# Editing a nanobody against a DUF6922 domain-containing protein

The target is a DUF6922 domain-containing protein from Cytophagales.

Target sequence: MTAPRPNLSSIAFWDVDMQKLNYNDNARFVIEKIMNYGLWADILEILRFYGHERVKAEVVQARYLKKKTLSFCCAIFDLTPDQFRCYTQQQSNPTPWNY

Starting nanobody, numbered sequentially along the chain: EVQLVESGGGLVQPGRSLTLSCAASGSTSRKNINGWYRQAPGKQRELVAAIVLPFTGYADSVKGRFTISRDNAKNSIYLQMNSLRPEDTALYYCARFFIESDSYQYWGQGTQVTVSS

The predicted pose of the binder on its target:
């Protein structure tokens, strides 16, 4: 019996072969792609497939979220921007070179 | 736990408008997404519109014509359908997705919308 797969459009996956994608091993990649570039139906599908706790946990660790995506995730998960890796890293000042 | 009852469907001429309503009963979670889906004969069920305030989303085929809204005081969800086309003919379902729960999908029985001259 093969592992279940989410029913997702291809709109966010221009750079990968979705038939070869392991959705369990690559959850963060899939969640980041869909939350940034997916259709609303795709967003609801990953919430169904991964569950709310998994999607919440993975999106706070995403390397990149669009500003609108960050706002959306804050609203649906009751989070603030400070809880997101991508926001915190963008707000950090680089350490001066050599000192 | 949650019952969803749709109303407002019917037979209308192309170009006319129709408002669908979805009354929800039972326990309300603070965080849920509400959606309208439709299924035409011979086609798969498709998302038409979704709402989790303040955010809304629409299928490309209905953008600019349909508007989803929610009245929290009445625990009701609406779909305003303008400029109706024969291609909008379908059984329309109200759905609620509880973000914080394992039992996260609830569906109504559907209301028929038929757009024909």
């Amino acid at each position: 019996m093969t592992a279940p797969r989410p029913n997702l459009s291809s709109i966010a996956f221009w750079d990968v072969d979705m038939q070869k994608l392991n959705y369990n091993d690559n959850a963060r990649f899939v969640i980041e792609k869909i939350m940034n570039y997916g259709l609303w139906a795709d967003i609801l599908e990953i919430l169904r497939f991964y569950g709310h706790e998994r999607v919440k946990a993975e999106v706070v660790q995403a390397r990149y979220l669009k500003k609108k995506t960050l706002s959306f995730c804050c609203a649906i998960f009751d989070l603030t921007p400070d809880q997101f890796r991508c926001y915190t890293q963008q707000q950090s000042n680089p350490t001066p070179w050599n000192y | 736990e949650v019952q969803l009852v749709e109303s407002g469907g019917g037979l209308v001429q192309p170009g006319r408008s129709l408002t669908l309503s979805c009354a929800a009963s039972g326990s309300t979670s603070r965080k849920n997404i509400n959606g309208w889906y439709r299924q035409a004969p011979g086609k798969q069920r498709e998302l038409v519109a979704a709402i989790v305030l303040p955010f809304t989303g629409y299928a490309d085929s209905v953008k600019g014509r349909f508007t989803i809204s929610r009245d929290n005081a009445k625990n009701s969800i609406y779909l305003q359908m303008n400029s109706l086309r024969p291609e909008d003919t379908a059984l329309y379902y109200c759905a609620r997705f509880f973000i914080e729960s394992d039992s996260y999908q609830y569906w109504g029985q559907g209301t028929q919308v038929t757009v024909s001259s």

All structures and binding effects here are computed rather than measured, so they may be mistaken.

## Candidate 1: F55→L, E100→D, Y104→F

The starting nanobody is the first template. Its F55, in CDR2, rests against target W40, S71, F72 and A75. In CDR3, E100 grazes target H52 and Y104 lies against target R48.

Predicted engagement of the target wanes sharply, and the template stays. No reliable binding arrangement emerges. Losing the broad ring at 55 is a plausible cause, though the edits cannot be separated.

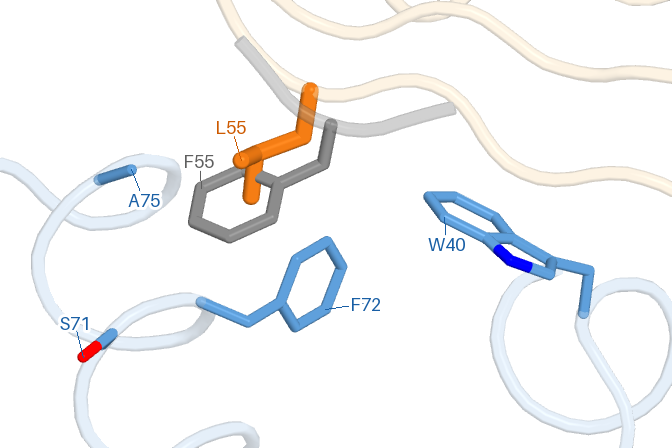
F55→L beside target W40, S71, F72 and A75, with the old side chain gray, the new one orange and target residues blue. Throughout, dashed lines are the polar contacts of just the one model drawn; some don't hold up in repeat predictions, and the text doesn't count them.

## Candidate 2: F55→V, T56→L, E100→N

F55 covers the target patch around W40 and F72, T56 brushes target W40, and E100 skims target H52.

This candidate is modelled as a far looser binder than the template and is dropped. It cannot be placed with confidence, perhaps because short, branched valine cannot cover what phenylalanine does.

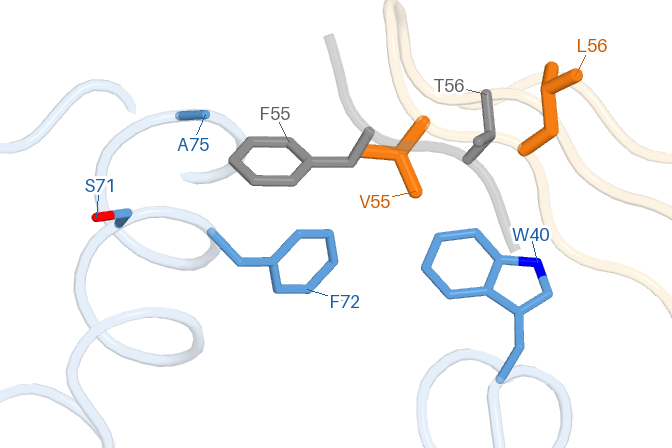
F55→V and T56→L with target W40, S71, F72 and A75.

## Candidate 3: E100→R, D102→S, S103→G

These edits remove two acidic side chains from CDR3 and add a basic one. E100 only grazes target H52, while D102 and S103 have no consistent partner.

The variant is predicted to bind better and becomes the template. R100 leans on target H52 and forms a salt bridge with E53, despite the target's positive K56 nearby. S102 and G103 brush target R48, binder F97 shifts from target L44 to target L47, and I99 leaves target F77. Arginine's reach and charge may help, but the gain belongs to the set.

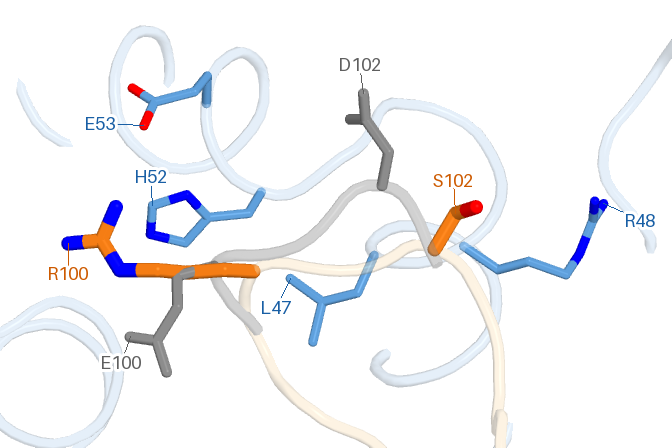
E100→R and D102→S with target L47, R48, H52 and E53.

## Candidate 4: F55→H, R100→Y, G103→S

F55 sits on its largely nonpolar patch, R100 meets target H52 and E53, and G103 skims target R48.

This form is predicted to perform worse than the template and is set aside. H55 keeps target W40, S71 and F72 and hydrogen-bonds to S71, but loses A75. Y100 keeps target H52 and trades the salt bridge for a hydrogen bond to the target's F77 backbone. The new bonds may not repay the lost packing and charge pairing.

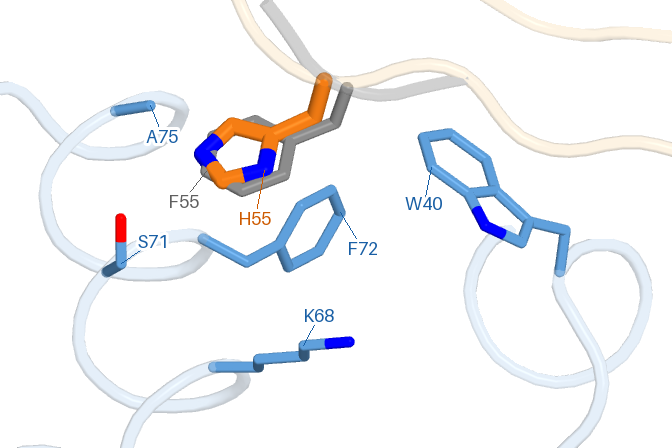
F55→H with target W40, K68, S71, F72 and A75.

## Candidate 5: A50→G, F55→Y, F97→L

A50 and F55 in CDR2 both touch target W40, while F97 in CDR3 meets target L47.

The combination is expected to be very detrimental to binding, so the template holds. With no dependable pose, the reason is a guess: two edits remove nonpolar surface, and the other adds a hydroxyl at a greasy patch.

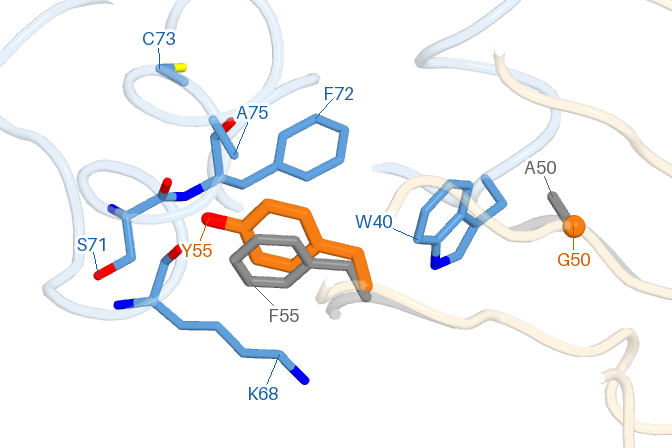
F55→Y and A50→G laid onto the template's pose, near target W40, S71, F72 and A75.

## Candidate 6: V52→F

V52, in CDR2, touches target W40, F72 and I76.

With V52→F in place, predicted binding rises, and the edit joins the template. F52 lies against target A75 and I76. Binder I33 picks up target W40 and F97 regains target L44, while F55 gives up target A75. The larger ring probably fills this helical surface better and resettles its neighbours.

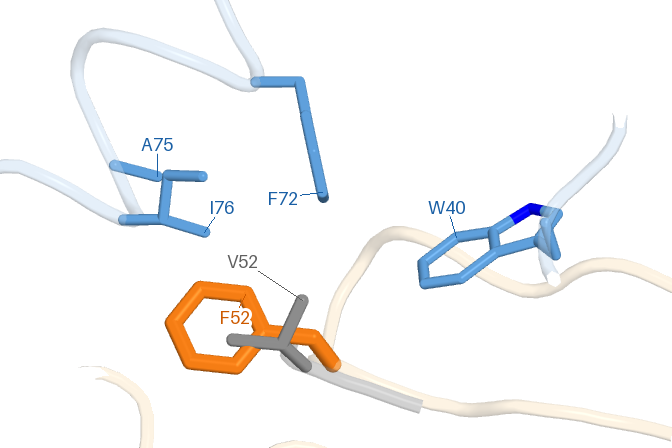
V52→F with target W40, F72, A75 and I76.

## Candidate 7: N32→Y

N32, in CDR1, makes no lasting target contact.

Modelled engagement persists about unchanged, and N32 stays. Tyrosine finds no partner either, so its extra surface apparently goes unused.

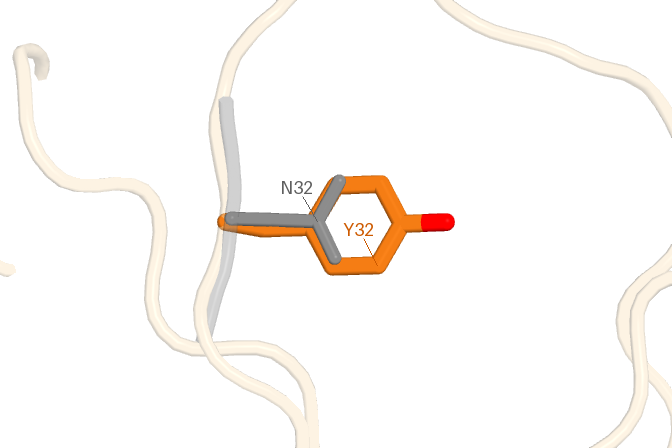
N32→Y, with no target residue close enough to draw.

## Candidate 8: F52→W, F55→N, R100→W

F52 covers target A75 and I76, and F55 covers target W40, S71 and F72. R100 rests on target H52 near K56, now without its salt bridge.

The prediction is a far looser binder than the template, which is retained. No convincing pose is found. The tryptophans may crowd the interface, and small, polar asparagine seems a poor substitute for a phenyl ring.

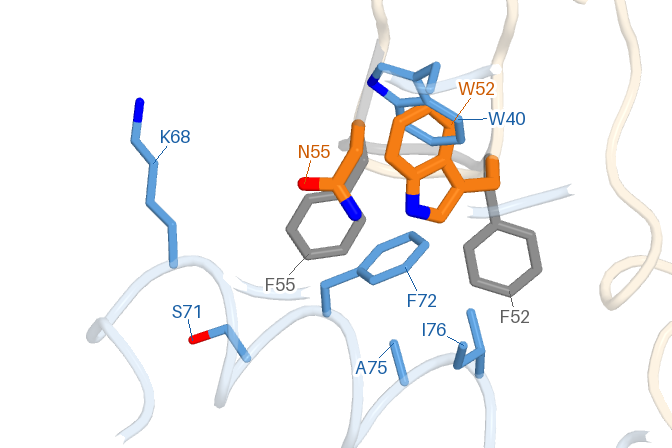
F52→W and F55→N laid onto the template's pose, near target W40, S71, F72, A75 and I76.

## Candidate 9: R100→E

This reverses the charge of R100, which touches target H52 close to the target's K56.

The variant is expected to bind about equally well, so R100 remains. E100 still meets target H52 but has its own like-charged neighbour, target D78. Binder S102 gains a hydrogen bond to the target's L47 backbone and contact with target G51. Positive charge at 100 thus seems dispensable, a warning against crediting candidate 3 to its salt bridge.

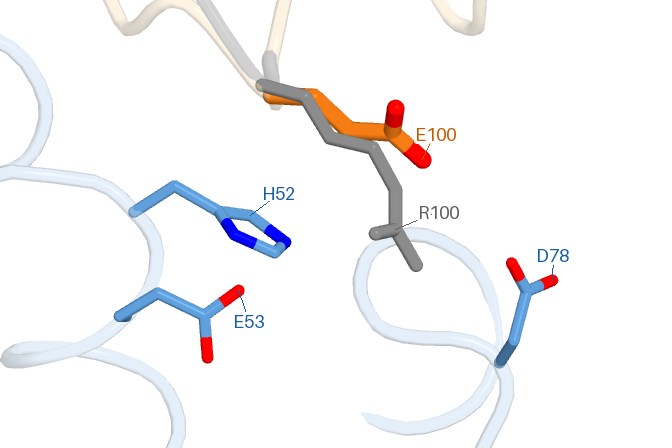
R100→E with target H52, E53 and D78.

## Candidate 10: S29→G, N34→D, Y104→R

S29 and N34 lie in CDR1 and Y104 in CDR3. None consistently touches the target in this template.

This form is computed to outperform the template, and all three edits carry forward. The new residues make no steady contact either, so contacts do not explain the gain.

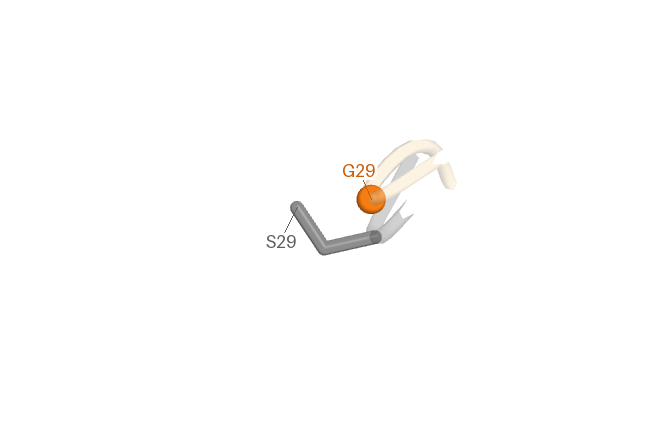
S29→G, with no target residue within drawing range.

## Candidate 11: K31→T, F55→Y, F97→L

K31, in CDR1, forms a salt bridge with target D78, hydrogen-bonds to the target's A75 backbone and touches I76. F55 covers target W40, S71 and F72, and F97 spans target L44, L47 and R48.

These edits are predicted to be very harmful to binding and are discarded. T31 merely grazes target I76, L97 keeps only target L47, and Y55 swaps target S71 for K68. New backbone hydrogen bonds from binder T56 and I99 apparently cannot offset the lost lysine contacts and reduced packing.

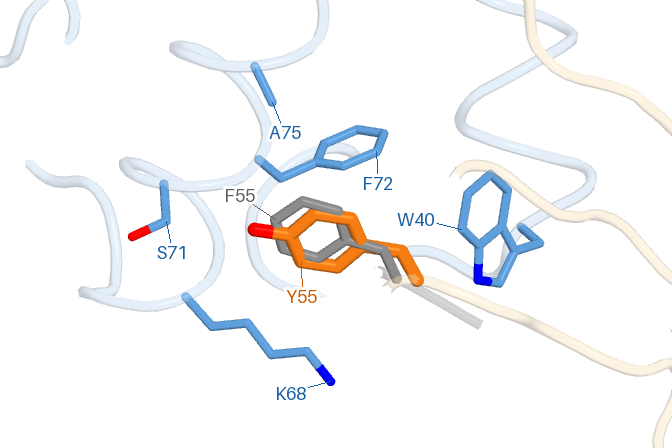
F55→Y with target W40, K68, S71, F72 and A75.

## Candidate 12: N32→H, P54→G, S102→G

There is one edit in each CDR, all at residues without a regular target partner.

With these in place, predicted binding stays roughly level, and the template is kept. Only G102 reaches the target, brushing R48, which suggests these positions are peripheral.

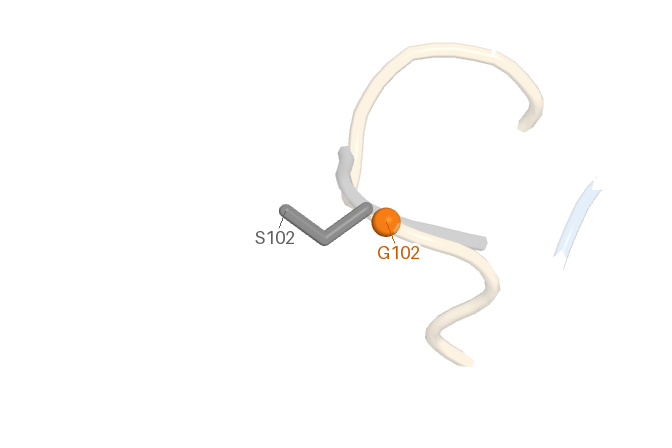
S102→G, with no target residue near enough to show.

## Candidate 13: K31→R, A50→F, T56→W

K31 holds target A75, I76 and D78. A50 sits against target W40, which T56 just reaches.

Computed engagement drops steeply, and none of the edits is kept. R31 retains the hydrogen bond to target A75 but loses I76 and the D78 salt bridge. F50 touches target W40 and L44, yet binder I33 and F55 both lose W40, and F97 loses L44. A ring at 50 may win its contacts by displacing its neighbours.

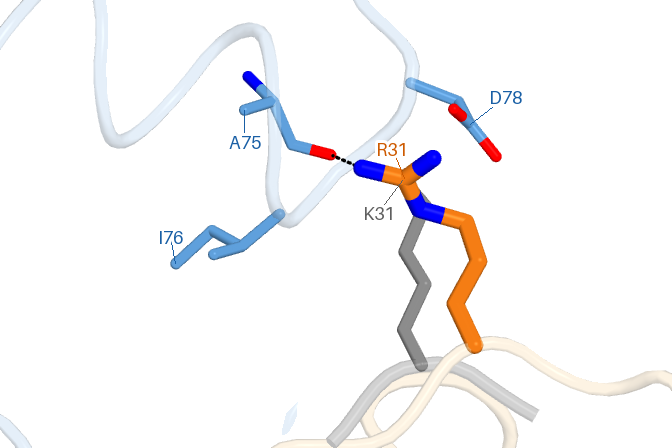
K31→R with target A75, I76 and D78.

## Candidate 14: F55→W, F97→Y, R100→Q

F55 lies on target W40, S71 and F72, and F97 on target L44, L47 and R48. R100 now hydrogen-bonds to target H52 as well as leaning on it.

The candidate is modelled as a much looser binder than the template and goes no further. W55 adds target A75, but Y97 loses target R48. Q100 hydrogen-bonds to target D78 instead of H52, and binder I99 trades its packing against H52 for a backbone hydrogen bond. Weaker CDR3 packing may be responsible, although tryptophan could also fit poorly.

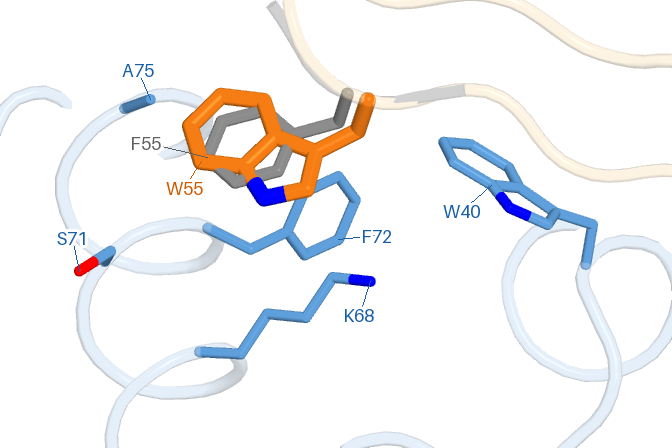
F55→W with target W40, K68, S71, F72 and A75.

## Candidate 15: I33→Y

I33, in CDR1, nestles against target W40 and L44.

The variant is predicted to bind far worse, so isoleucine stays. This edit alone leaves no trustworthy pose. Tyrosine is likely too long, or too polar at its tip, for this hydrophobic spot.

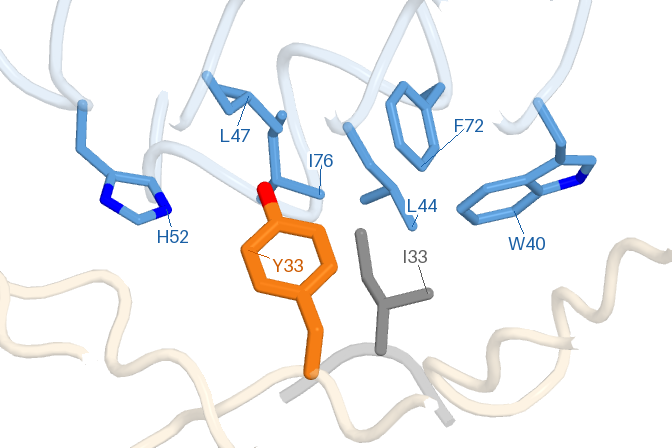
I33→Y with target W40, L44, L47, H52, F72 and I76.

## Candidate 16: K31→A, F97→I, I99→Y

K31 engages target A75, I76 and D78, and F97 spans target L44, L47 and R48. I99, in CDR3, bridges target H52 and I76.

This form is expected to perform far below the template and is rejected. A31 and Y99 have no stable contact, and I97 reaches only target L44. All three positions lose interactions, so each could contribute.

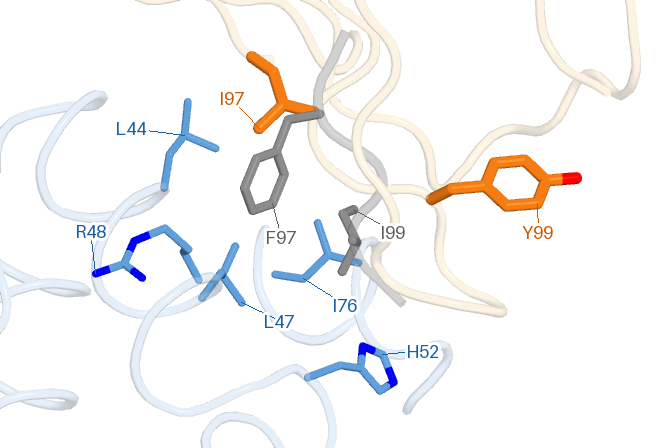
I99→Y and F97→I with target L44, L47, R48, H52 and I76.

## Candidate 17: F55→T, I99→T, R100→K

F55 covers target W40, S71 and F72, I99 touches target H52 and I76, and R100 bonds to H52.

The set is computed to be strongly detrimental to binding, and the template stands. T55 keeps only target W40, and K100 scarcely reaches target H52. T99 still touches target I76, hydrogen-bonds to its backbone and bonds through its own backbone to H52. As in candidate 4, added hydrogen bonds seem not to replace lost packing.

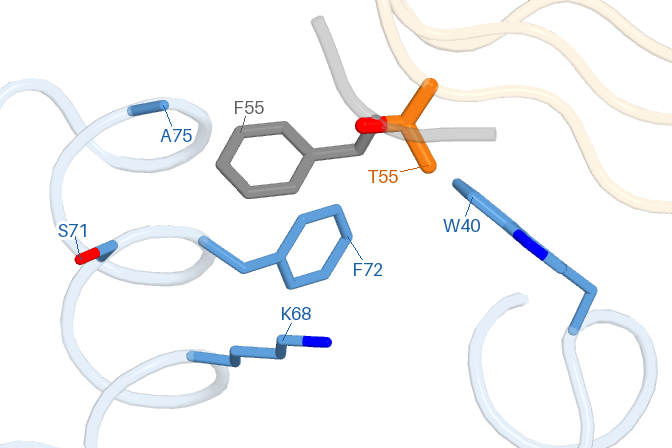
F55→T with target W40, K68, S71, F72 and A75.

## Candidate 18: S101→D

S101, in CDR3, has no persistent target contact.

With S101→D in place, modelled binding holds about level, and S101 is kept. Aspartate also lacks a partner, which probably explains why its charge matters little.

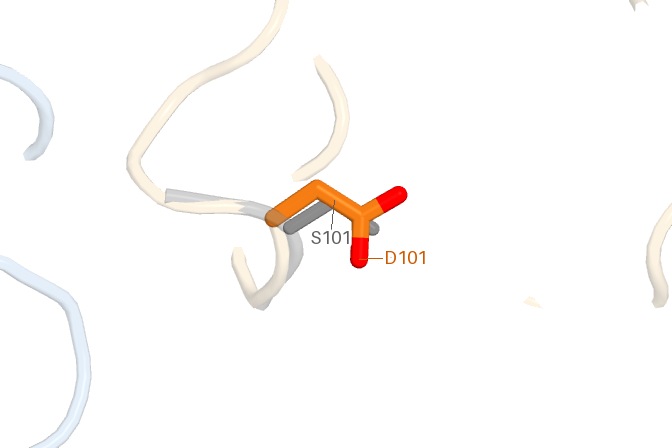
S101→D, with no target residue close enough to appear.

## What the predictions favor

The best design is candidate 10, predicted to bind far better than the start. It carries S29→G, N34→D, V52→F, E100→R, D102→S, S103→G and Y104→R.

Final sequence: EVQLVESGGGLVQPGRSLTLSCAASGSTGRKNIDGWYRQAPGKQRELVAAIFLPFTGYADSVKGRFTISRDNAKNSIYLQMNSLRPEDTALYYCARFFIRSSGRQYWGQGTQVTVSS

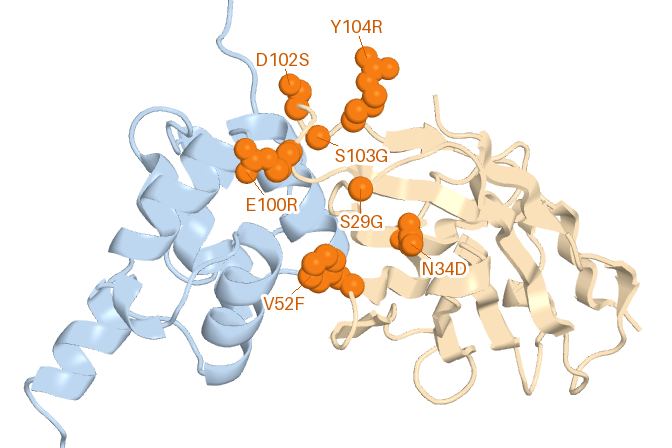
The final complex, with the target pale blue, the binder pale orange and side chains that differ from the start as orange spheres.

The predictions favor a closely fitted nonpolar surface over the target's helices. Binder I33, A50, F55 and framework L47 gather around target W40. Binder F52 covers target A75 and I76, F97 spans target L44, L47 and R48, and I99 meets target H52 and I76. At the edge, binder K31 pairs with target D78 and the A75 backbone.

Single edits support phenylalanine over valine at 52 and isoleucine over tyrosine at 33. Combined edits suggest, less firmly, keeping lysine at 31, small alanine at 50, phenylalanine at 55 and 97, and isoleucine at 99. Every candidate replacing F55 is predicted to bind worse, although each carries other edits too. Position 100 accepts arginine or glutamate, both touching target H52, while 32, 54 and 101 tolerate the changes tried.

The predictions disfavor shrinking the central hydrophobic side chains, trading their packing for hydrogen bonds, or adding bulk at 33 and probably 50, where the binder already fits against target W40.